Scientist: How does a nanobody grip a largely helical surface where hydrophobic side chains sit among charged ones? It has to cover the former without stranding the latter away from water. The target is a YdhG-like domain-containing protein from Cellulomonas.

Target sequence: MARGDAPASTVEEYLDALPAADAAALRRVRDEILALVPGGDQRISYQVPCVTYRDRPLVSLSRARDHLSLHLQSPPLARALAGTVTDVRWSGATAHFTADAPPSRATLEQVVRGRIAEVDARLDARSAGRG

Starting nanobody: QWQLVESGGGLVQAGGSLRLSCTASGFTASGLYLGWYRQTAGNEREWVAFIFFTIFRLYADSVKGRFTISRDNAKNTVYLQMNSLKPEDTAVYYCAATPFTSLRFRVEFMKYWGQGTPVTVSS

A model of the two together, with the target as the first chain:
Amino acid sequence: MARGDAPASTVEEYLDALPAADAAALRRVRDEILALVPGGDQRISYQVPCVTYRDRPLVSLSRARDHLSLHLQSPPLARALAGTVTDVRWSGATAHFTADAPPSRATLEQVVRGRIAEVDARLDARSAGRG
Amino acid sequence: QWQLVESGGGLVQAGGSLRLSCTASGFTASGLYLGWYRQTAGNEREWVAFIFFTIFRLYADSVKGRFTISRDNAKNTVYLQMNSLKPEDTAVYYCAATPFTSLRFRVEFMKYWGQGTPVTVSS
Repeated sequence: MARGDAPASTVEEYLDALPAADAAALRRVRDEILALVPGGDQRISYQVPCVTYRDRPLVSLSRARDHLSLHLQSPPLARALAGTVTDVRWSGATAHFTADAPPSRATLEQVVRGRIAEVDARLDARSAGRG
Repeated sequence: QWQLVESGGGLVQAGGSLRLSCTASGFTASGLYLGWYRQTAGNEREWVAFIFFTIFRLYADSVKGRFTISRDNAKNTVYLQMNSLKPEDTAVYYCAATPFTSLRFRVEFMKYWGQGTPVTVSS
């Protein structure tokens, strides 16, 4: 975080505070993810950018000193992908990358589709139980 | 042209097991998101299990630990292994599928349905 006084309140404030290459990389990844998410939006959650779907957290992005991170928020999905997805480094439910080696489009599609399926399954089960 | 064909239903005593199969014809099962739904008498169809990619599986809470979904892409077939069956599992079980281009997996967005295979679990 390169902010002087307070945590960022918007995704663009967060990104604007980063080194230029890191900001550009995270912006590109965020834009690709939003393009894949029907009715997707974004907000700051737990002080980092968070992409939302149906008003639920879908994935988050952050910057550390020497890498960038895509947080899946789903250990089962990360385990399933780690066996075949090798363009990022996996740590728990997090995919690490660098500004010059971002996740491929194919990787982002798999992450997004799996997370959408989890969100839909959870929300649809609640609706069926009430209907 | 294309169809999903379920098999393996029948009558079984509580505590028993059944294995349902769903074979896709007219297109490859590897190009589809696949799942199982069921309908008990007087109720709407409810989701049971869904399989993505090779090993990512989701289950309804009512069946976790008892049911296992799997797939064999060479045979265009998805399976539902049902163990420790209860009378509450009595339903018509449906195989359902939607293409990888679909981003929604709710009942109303499933594009392809089988005819259903009845399962009766007696006490």

Colleague: All the structures and outcomes here are computed, and none has been measured. Numbering runs sequentially along each chain, without an antibody scheme. The starting nanobody has no reliable predicted placement on the target. Each design is compared with the parent sequence, the best one so far.

Scientist: Were the binder to carry L58R in CDR2, how would it fare?

Colleague: Likely worse than the parent sequence, so L58 stays. Neither version docks convincingly, leaving no contacts to explain the difference.

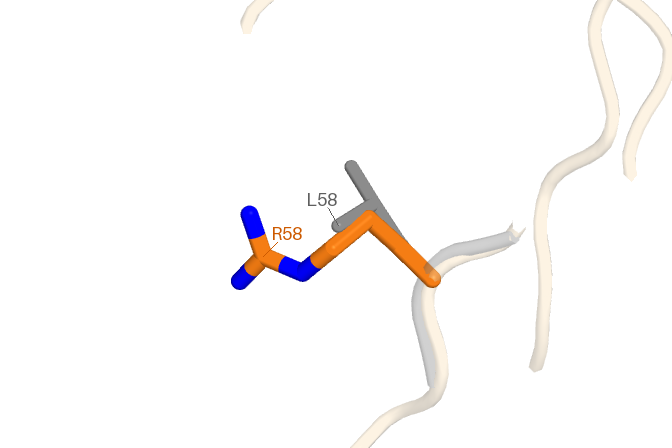
L58R with the old binder laid onto the new pose, the old side chain gray and the new orange; target residues, blue in other close-ups, are too distant to draw. Throughout, dashed lines are the polar contacts of just the one model drawn; the discussion ignores those that don't recur across predictions.

Scientist: Does Y33Q in CDR1 compromise binding?

Colleague: Yes, it is predicted to, and Y33 stays. An aromatic ring gives way to a flexible amide, but both placements are too uncertain to show why that matters.

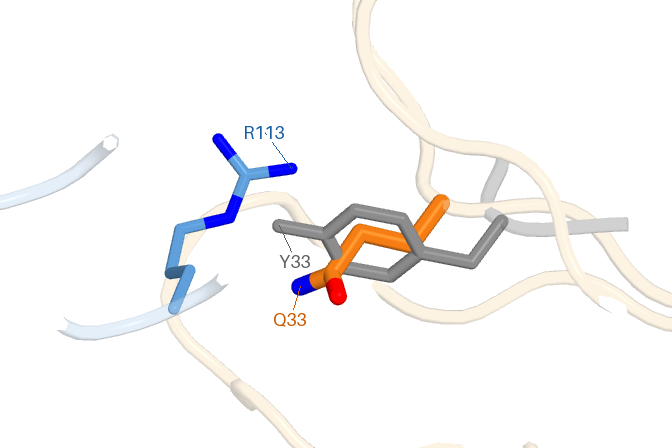
Y33Q with target R113.

Scientist: Is F52L in CDR2 likely to be harmful?

Colleague: No, likely beneficial, and it enters the parent sequence. The binder now has a credible pose, with L52 grazing target R113, G114 and A117. A smaller side chain may let the loop settle against this helix.

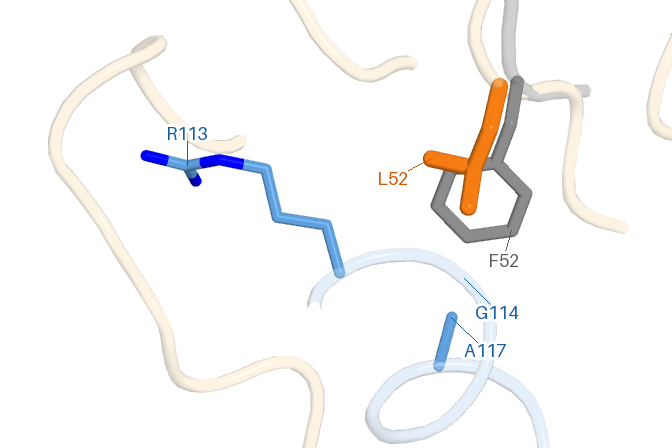
F52L with target R113, G114 and A117.

Scientist: How does V107A in CDR3 alter the interaction?

Colleague: The predicted interaction is about the same, so V107 stays. Valine only brushes target D124, and alanine has no lasting contact, while binder F53 gains packing on target G114. The valine side chain seems to contribute little.

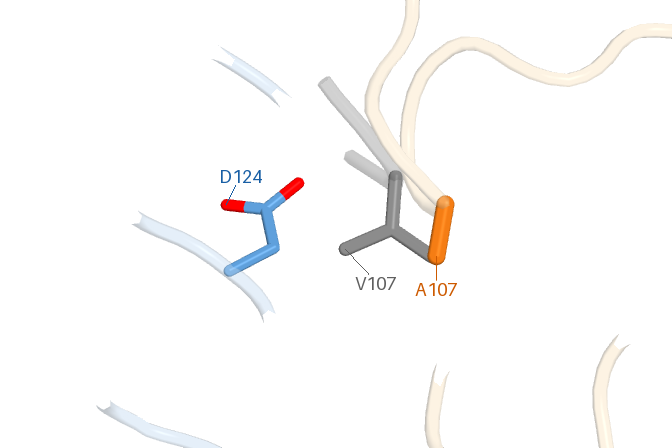
V107A with target D124.

Scientist: How would the binder fare with T101S+L103Y in CDR3?

Colleague: Likely better, and both are carried forward. S101 gives up threonine's faint contact with target R113. Where L103 rests on target P38 and R113, Y103 also reaches L36, V112 and I116 and hydrogen bonds to R113. Binder F53 gains packing on target L77 and G114. The ring plausibly fills a hydrophobic patch better, though neither replacement is tested alone.

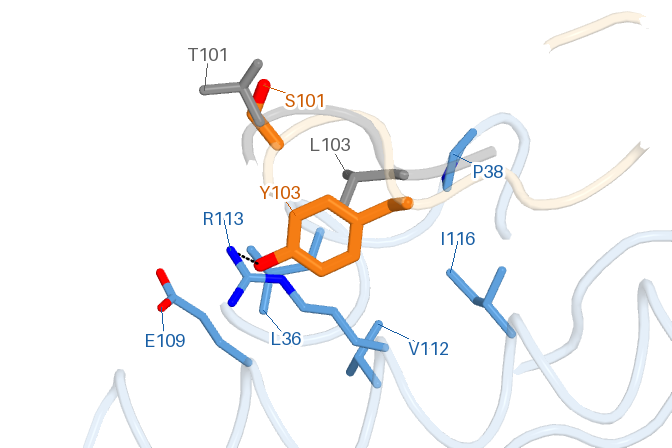
T101S+L103Y with target L36, P38, E109, V112, R113 and I116.

Scientist: Does Y33L+F105W, in CDR1 and CDR3, compromise binding?

Colleague: Yes, predicted binding suffers, and both are dropped. L33 loses tyrosine's hydrogen bond and packing with target R113. W105 keeps the contact with target A117 and the backbone hydrogen bond to D120, but loses phenylalanine's packing on I116 and D120. Binder F53 also leaves target L77 and G114. Either replacement could be responsible.

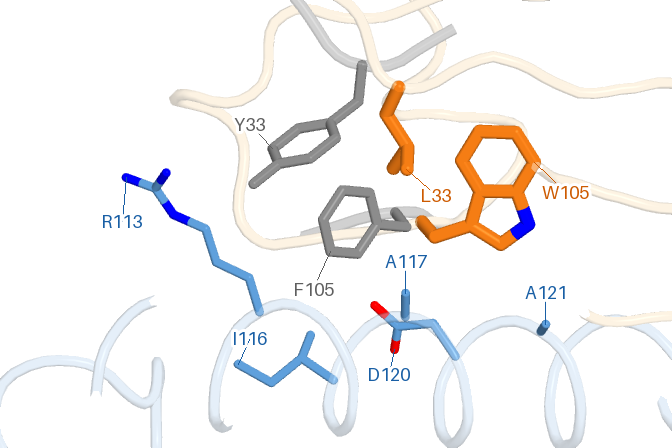
Y33L+F105W with target R113, I116, A117 and D120.

Scientist: Is L58R likely to be harmful in the present parent sequence?

Colleague: Yes, likely very harmful, so L58 stays. Leucine lies against target A117 and E118, whereas with arginine the binder has no dependable placement. A nearby acidic residue apparently isn't enough to accommodate a long, positive side chain.

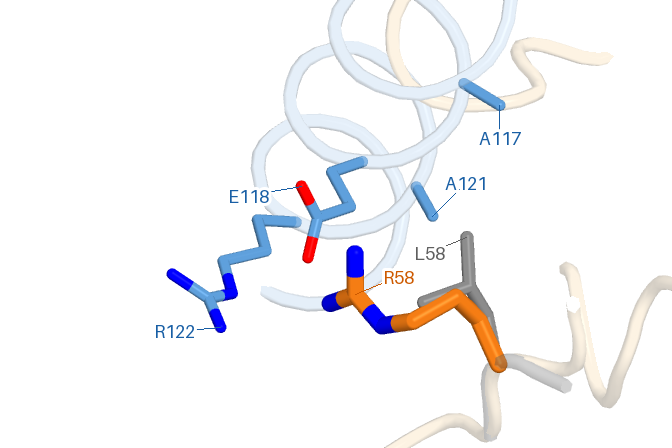
L58R laid onto the earlier design's pose, with target A117, E118, A121 and R122.

Scientist: What does F56M in CDR2 do to the interaction?

Colleague: It is predicted to be greatly diminished, and F56 stays. Phenylalanine spans target P76, L77 and A80 on one helix and G114 and E118 on another. With methionine the pose becomes uncertain. That suggests hydrophobicity alone is insufficient and the ring's flat, rigid shape matters.

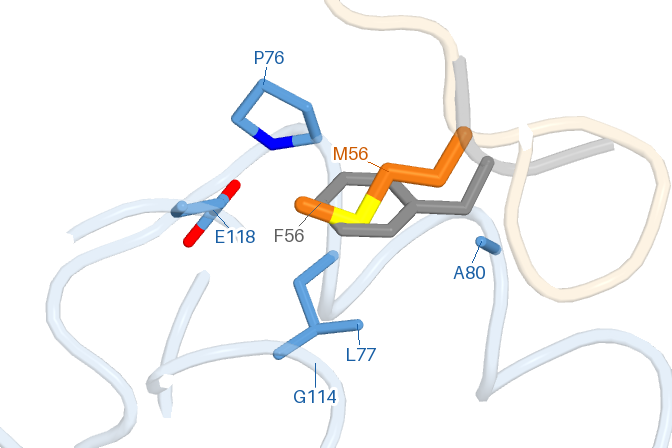
F56M with target P76, L77, A80, G114 and E118.

Scientist: Were CDR3 to carry Y103E+R104I, how would the design fare?

Colleague: Likely far worse, and neither is kept. In the parent sequence, Y103 covers the hydrophobic patch and bonds to target R113, while R104 leans on target P38. The variant cannot be placed reliably. Putting glutamate's charge on that patch is plausibly costly, but its effect can't be separated from isoleucine's.

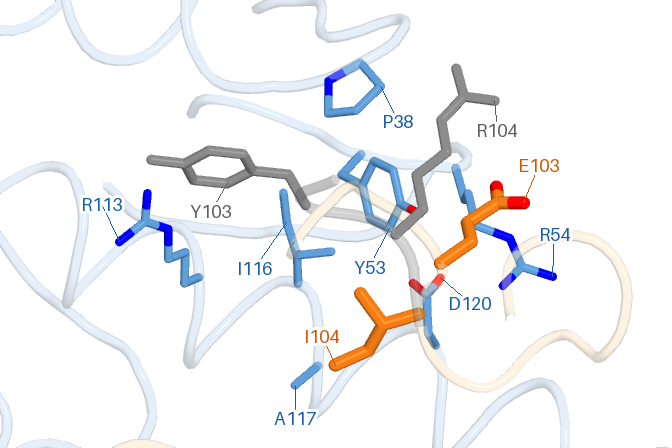
Y103E+R104I laid onto the earlier design's pose, with target P38, Y53, R54, R113, I116 and D120.

Scientist: Does R104S alone compromise binding?

Colleague: No, it's a predicted improvement and joins the parent sequence. Arginine's packing on target P38 gives way to a serine hydrogen bond with target D120. Binder F105 gains target A121, although binder W47, F53 and F100 lose packing on target A125, G114 and R113, respectively. A small, neutral hydrogen bond donor may suit this arginine-bearing surface better.

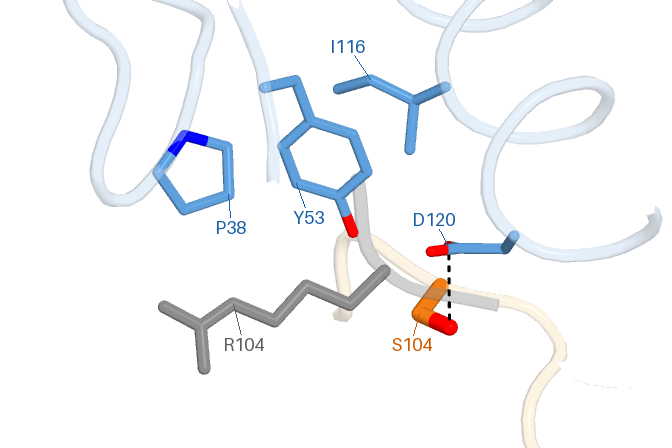
R104S with target P38, Y53, I116 and D120.

Scientist: With S104 in place, is L58R likely to be harmful?

Colleague: No, likely highly beneficial, and it is carried forward. Leucine's contacts with target A117 and E118 become arginine's packing on P76 and E118, plus a salt bridge to E118. The pose shifts, bringing binder Y33, W47 and F50 against target A117, D124 and E118, respectively. Binder S104 loses its bond to target D120, and F105 its contact with target A121.

Only R104S separates this design from the previous, much poorer one with L58R. The salt bridge therefore seems to pay off only in a suitable background, though the contacts don't establish how S104 provides it.

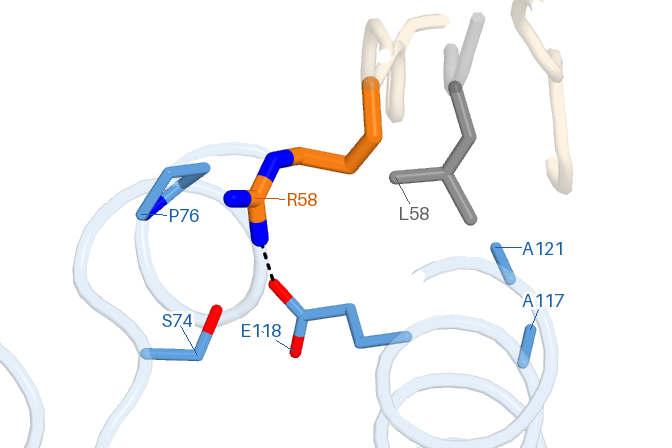
L58R with target S74, P76, A117, E118 and A121.

Scientist: How does F56Y+R58Y+F100L, across CDR2 and CDR3, alter the interaction?

Colleague: It is expected to be sharply diminished, and none is kept. No trustworthy pose remains. The replacements add a hydroxyl to the ring spanning the two helices, remove the charge paired with target E118, and change a residue whose backbone bonds to target R113. The blame can't be assigned to any one.

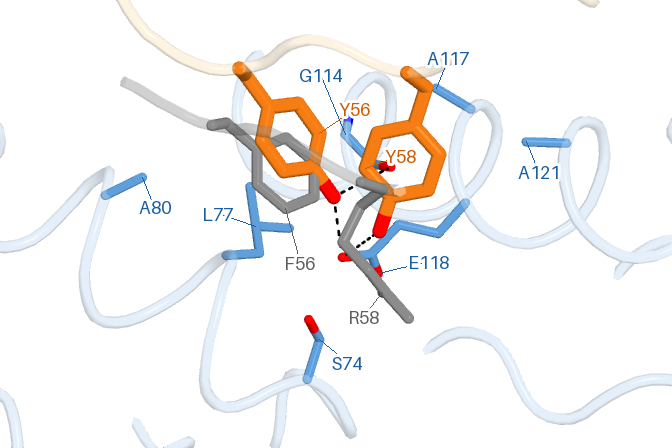
F56Y+R58Y from this design, with target S74, L77, A80, G114 and E118.

Scientist: How would the binder fare with T54P+F100A+V107K in those same loops?

Colleague: Likely better, and all three are carried forward. Position 54 makes no persistent contact before or after. A100 only skims target R113, losing F100's backbone hydrogen bond, while K107 keeps valine's packing and backbone bond with target D124.

Elsewhere, binder Y103 and the S101 backbone gain hydrogen bonds to target R113 as the S102 backbone loses one. Binder E46 meets target R126, while binder Y33 and F105 lose packing on target A117 and D120, respectively. The loops may settle more favorably, but no single replacement earns the credit.

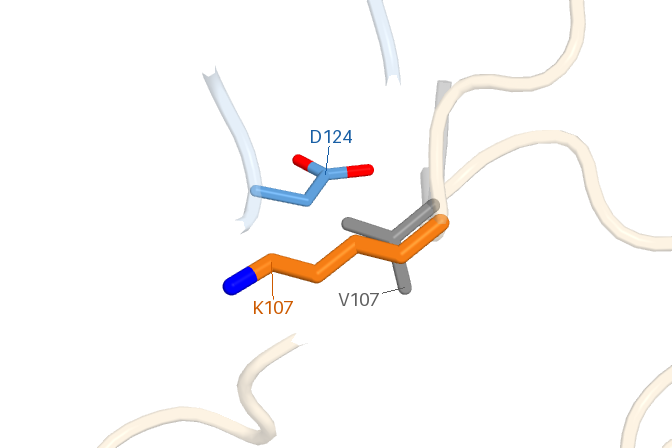
V107K from this design, with target D124.

Scientist: Does I55P+R58L+Y103F, again in CDR2 and CDR3, compromise binding?

Colleague: Yes, severely in the prediction, so the parent sequence stands. P55 touches target A80 as isoleucine does. L58 returns to target A117 and E118 without the salt bridge. F103 keeps the hydrophobic patch and adds target E109, but loses the hydrogen bond to R113.

Binder Y33 and L52 gain contacts with target R113, yet framework E46 leaves target R126, and framework W47 loses its packing and backbone bond with target D124. The missing salt bridge is a plausible cause, though it isn't isolated here.

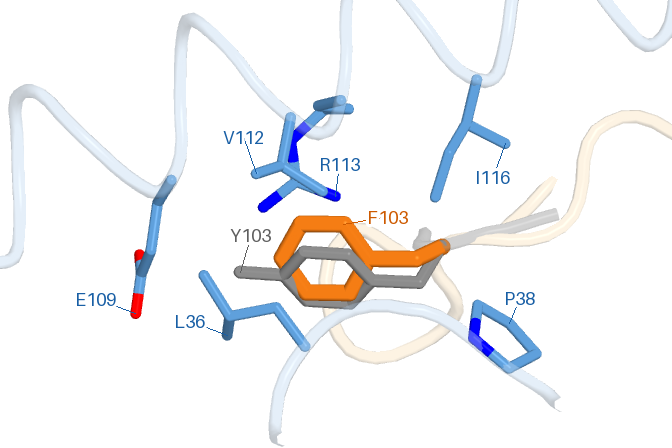
Y103F from this design, with target L36, P38, E109, V112, R113 and I116.

Scientist: Is F56W+R58H likely to be harmful?

Colleague: Yes, likely very harmful, and both are discarded. The binder no longer docks convincingly. Tryptophan may be too bulky for F56's place between the target helices, and histidine, shorter and mostly neutral, is probably a poor substitute for arginine beside target E118. Either could account for the loss.

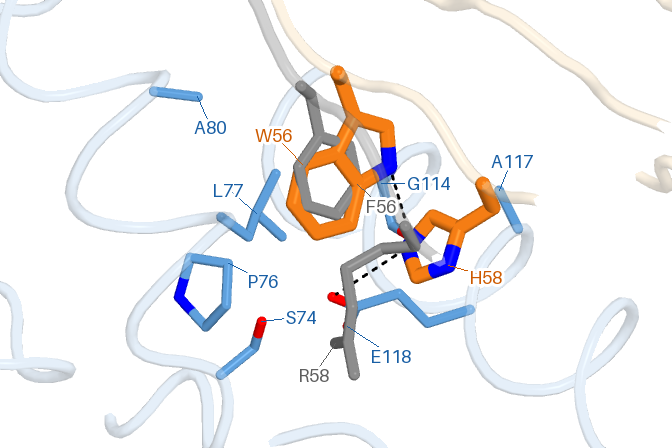
F56W+R58H with target P76, L77, A80, G114 and E118.

Scientist: How does Y103F by itself alter the interaction?

Colleague: It leaves the predicted interaction about the same, so Y103 stays. Phenylalanine retains target L36, P38, V112, R113 and I116 and adds E109. The hydrogen bond to R113 goes, as does binder E46's contact with target R126. The ring thus seems to matter more than its hydroxyl, which points toward the CDR2 replacements in I55P+R58L+Y103F as the costly ones.

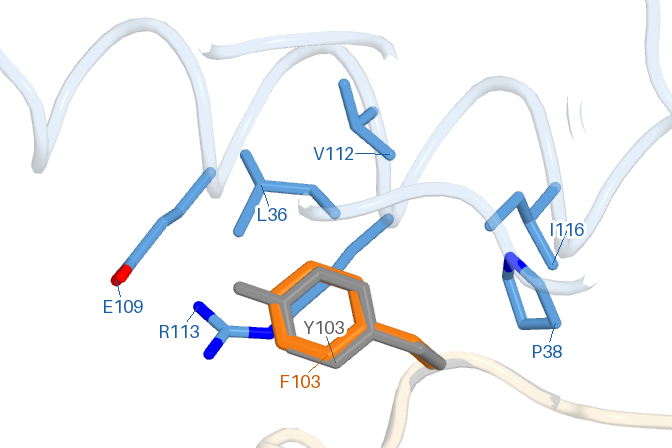
Y103F with target L36, P38, E109, V112, R113 and I116.

Scientist: Which design comes out best overall?

Colleague: The one carrying F52L+T54P+L58R+F100A+T101S+L103Y+R104S+V107K. It is predicted to bind far better than the start, and its interface is modelled with confidence.

Final sequence: QWQLVESGGGLVQAGGSLRLSCTASGFTASGLYLGWYRQTAGNEREWVAFILFPIFRRYADSVKGRFTISRDNAKNTVYLQMNSLKPEDTAVYYCAATPASSYSFRKEFMKYWGQGTPVTVSS

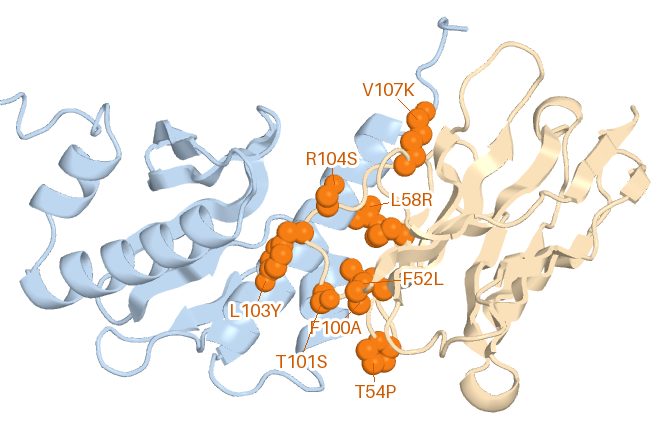
The whole final complex, target pale blue and binder pale orange, with side chains that differ from the start as orange spheres.

Scientist: What does this target want from a binder?

Colleague: The predictions favor two aromatic anchors. One is phenylalanine at binder 56, lying between the target helices and supported by hydrophobic F50, F53 and I55. The other is tyrosine or phenylalanine at binder 103, covering target L36, P38, V112 and I116, with binder F105 alongside. They also favor leucine over phenylalanine at binder 52, and arginine at 58 to pair with target E118, but only once serine has replaced arginine at 104.

Backbone hydrogen bonds complete the modelled grip: binder S101 to target R113, binder F105 and R106 to target D120, and binder W47 and K107 to target D124. That may explain why position 107 tolerates different side chains. Binder R106 and E108 remain near like charges, target R54 and D124, at an untested cost.

The predictions argue against methionine at binder 56 and against combinations that enlarge the ring at 56 or 105, remove the established salt bridge at 58, or put a charge at 103. Both designs that replace binder Y33 also fare worse, so they favor leaving that tyrosine in place.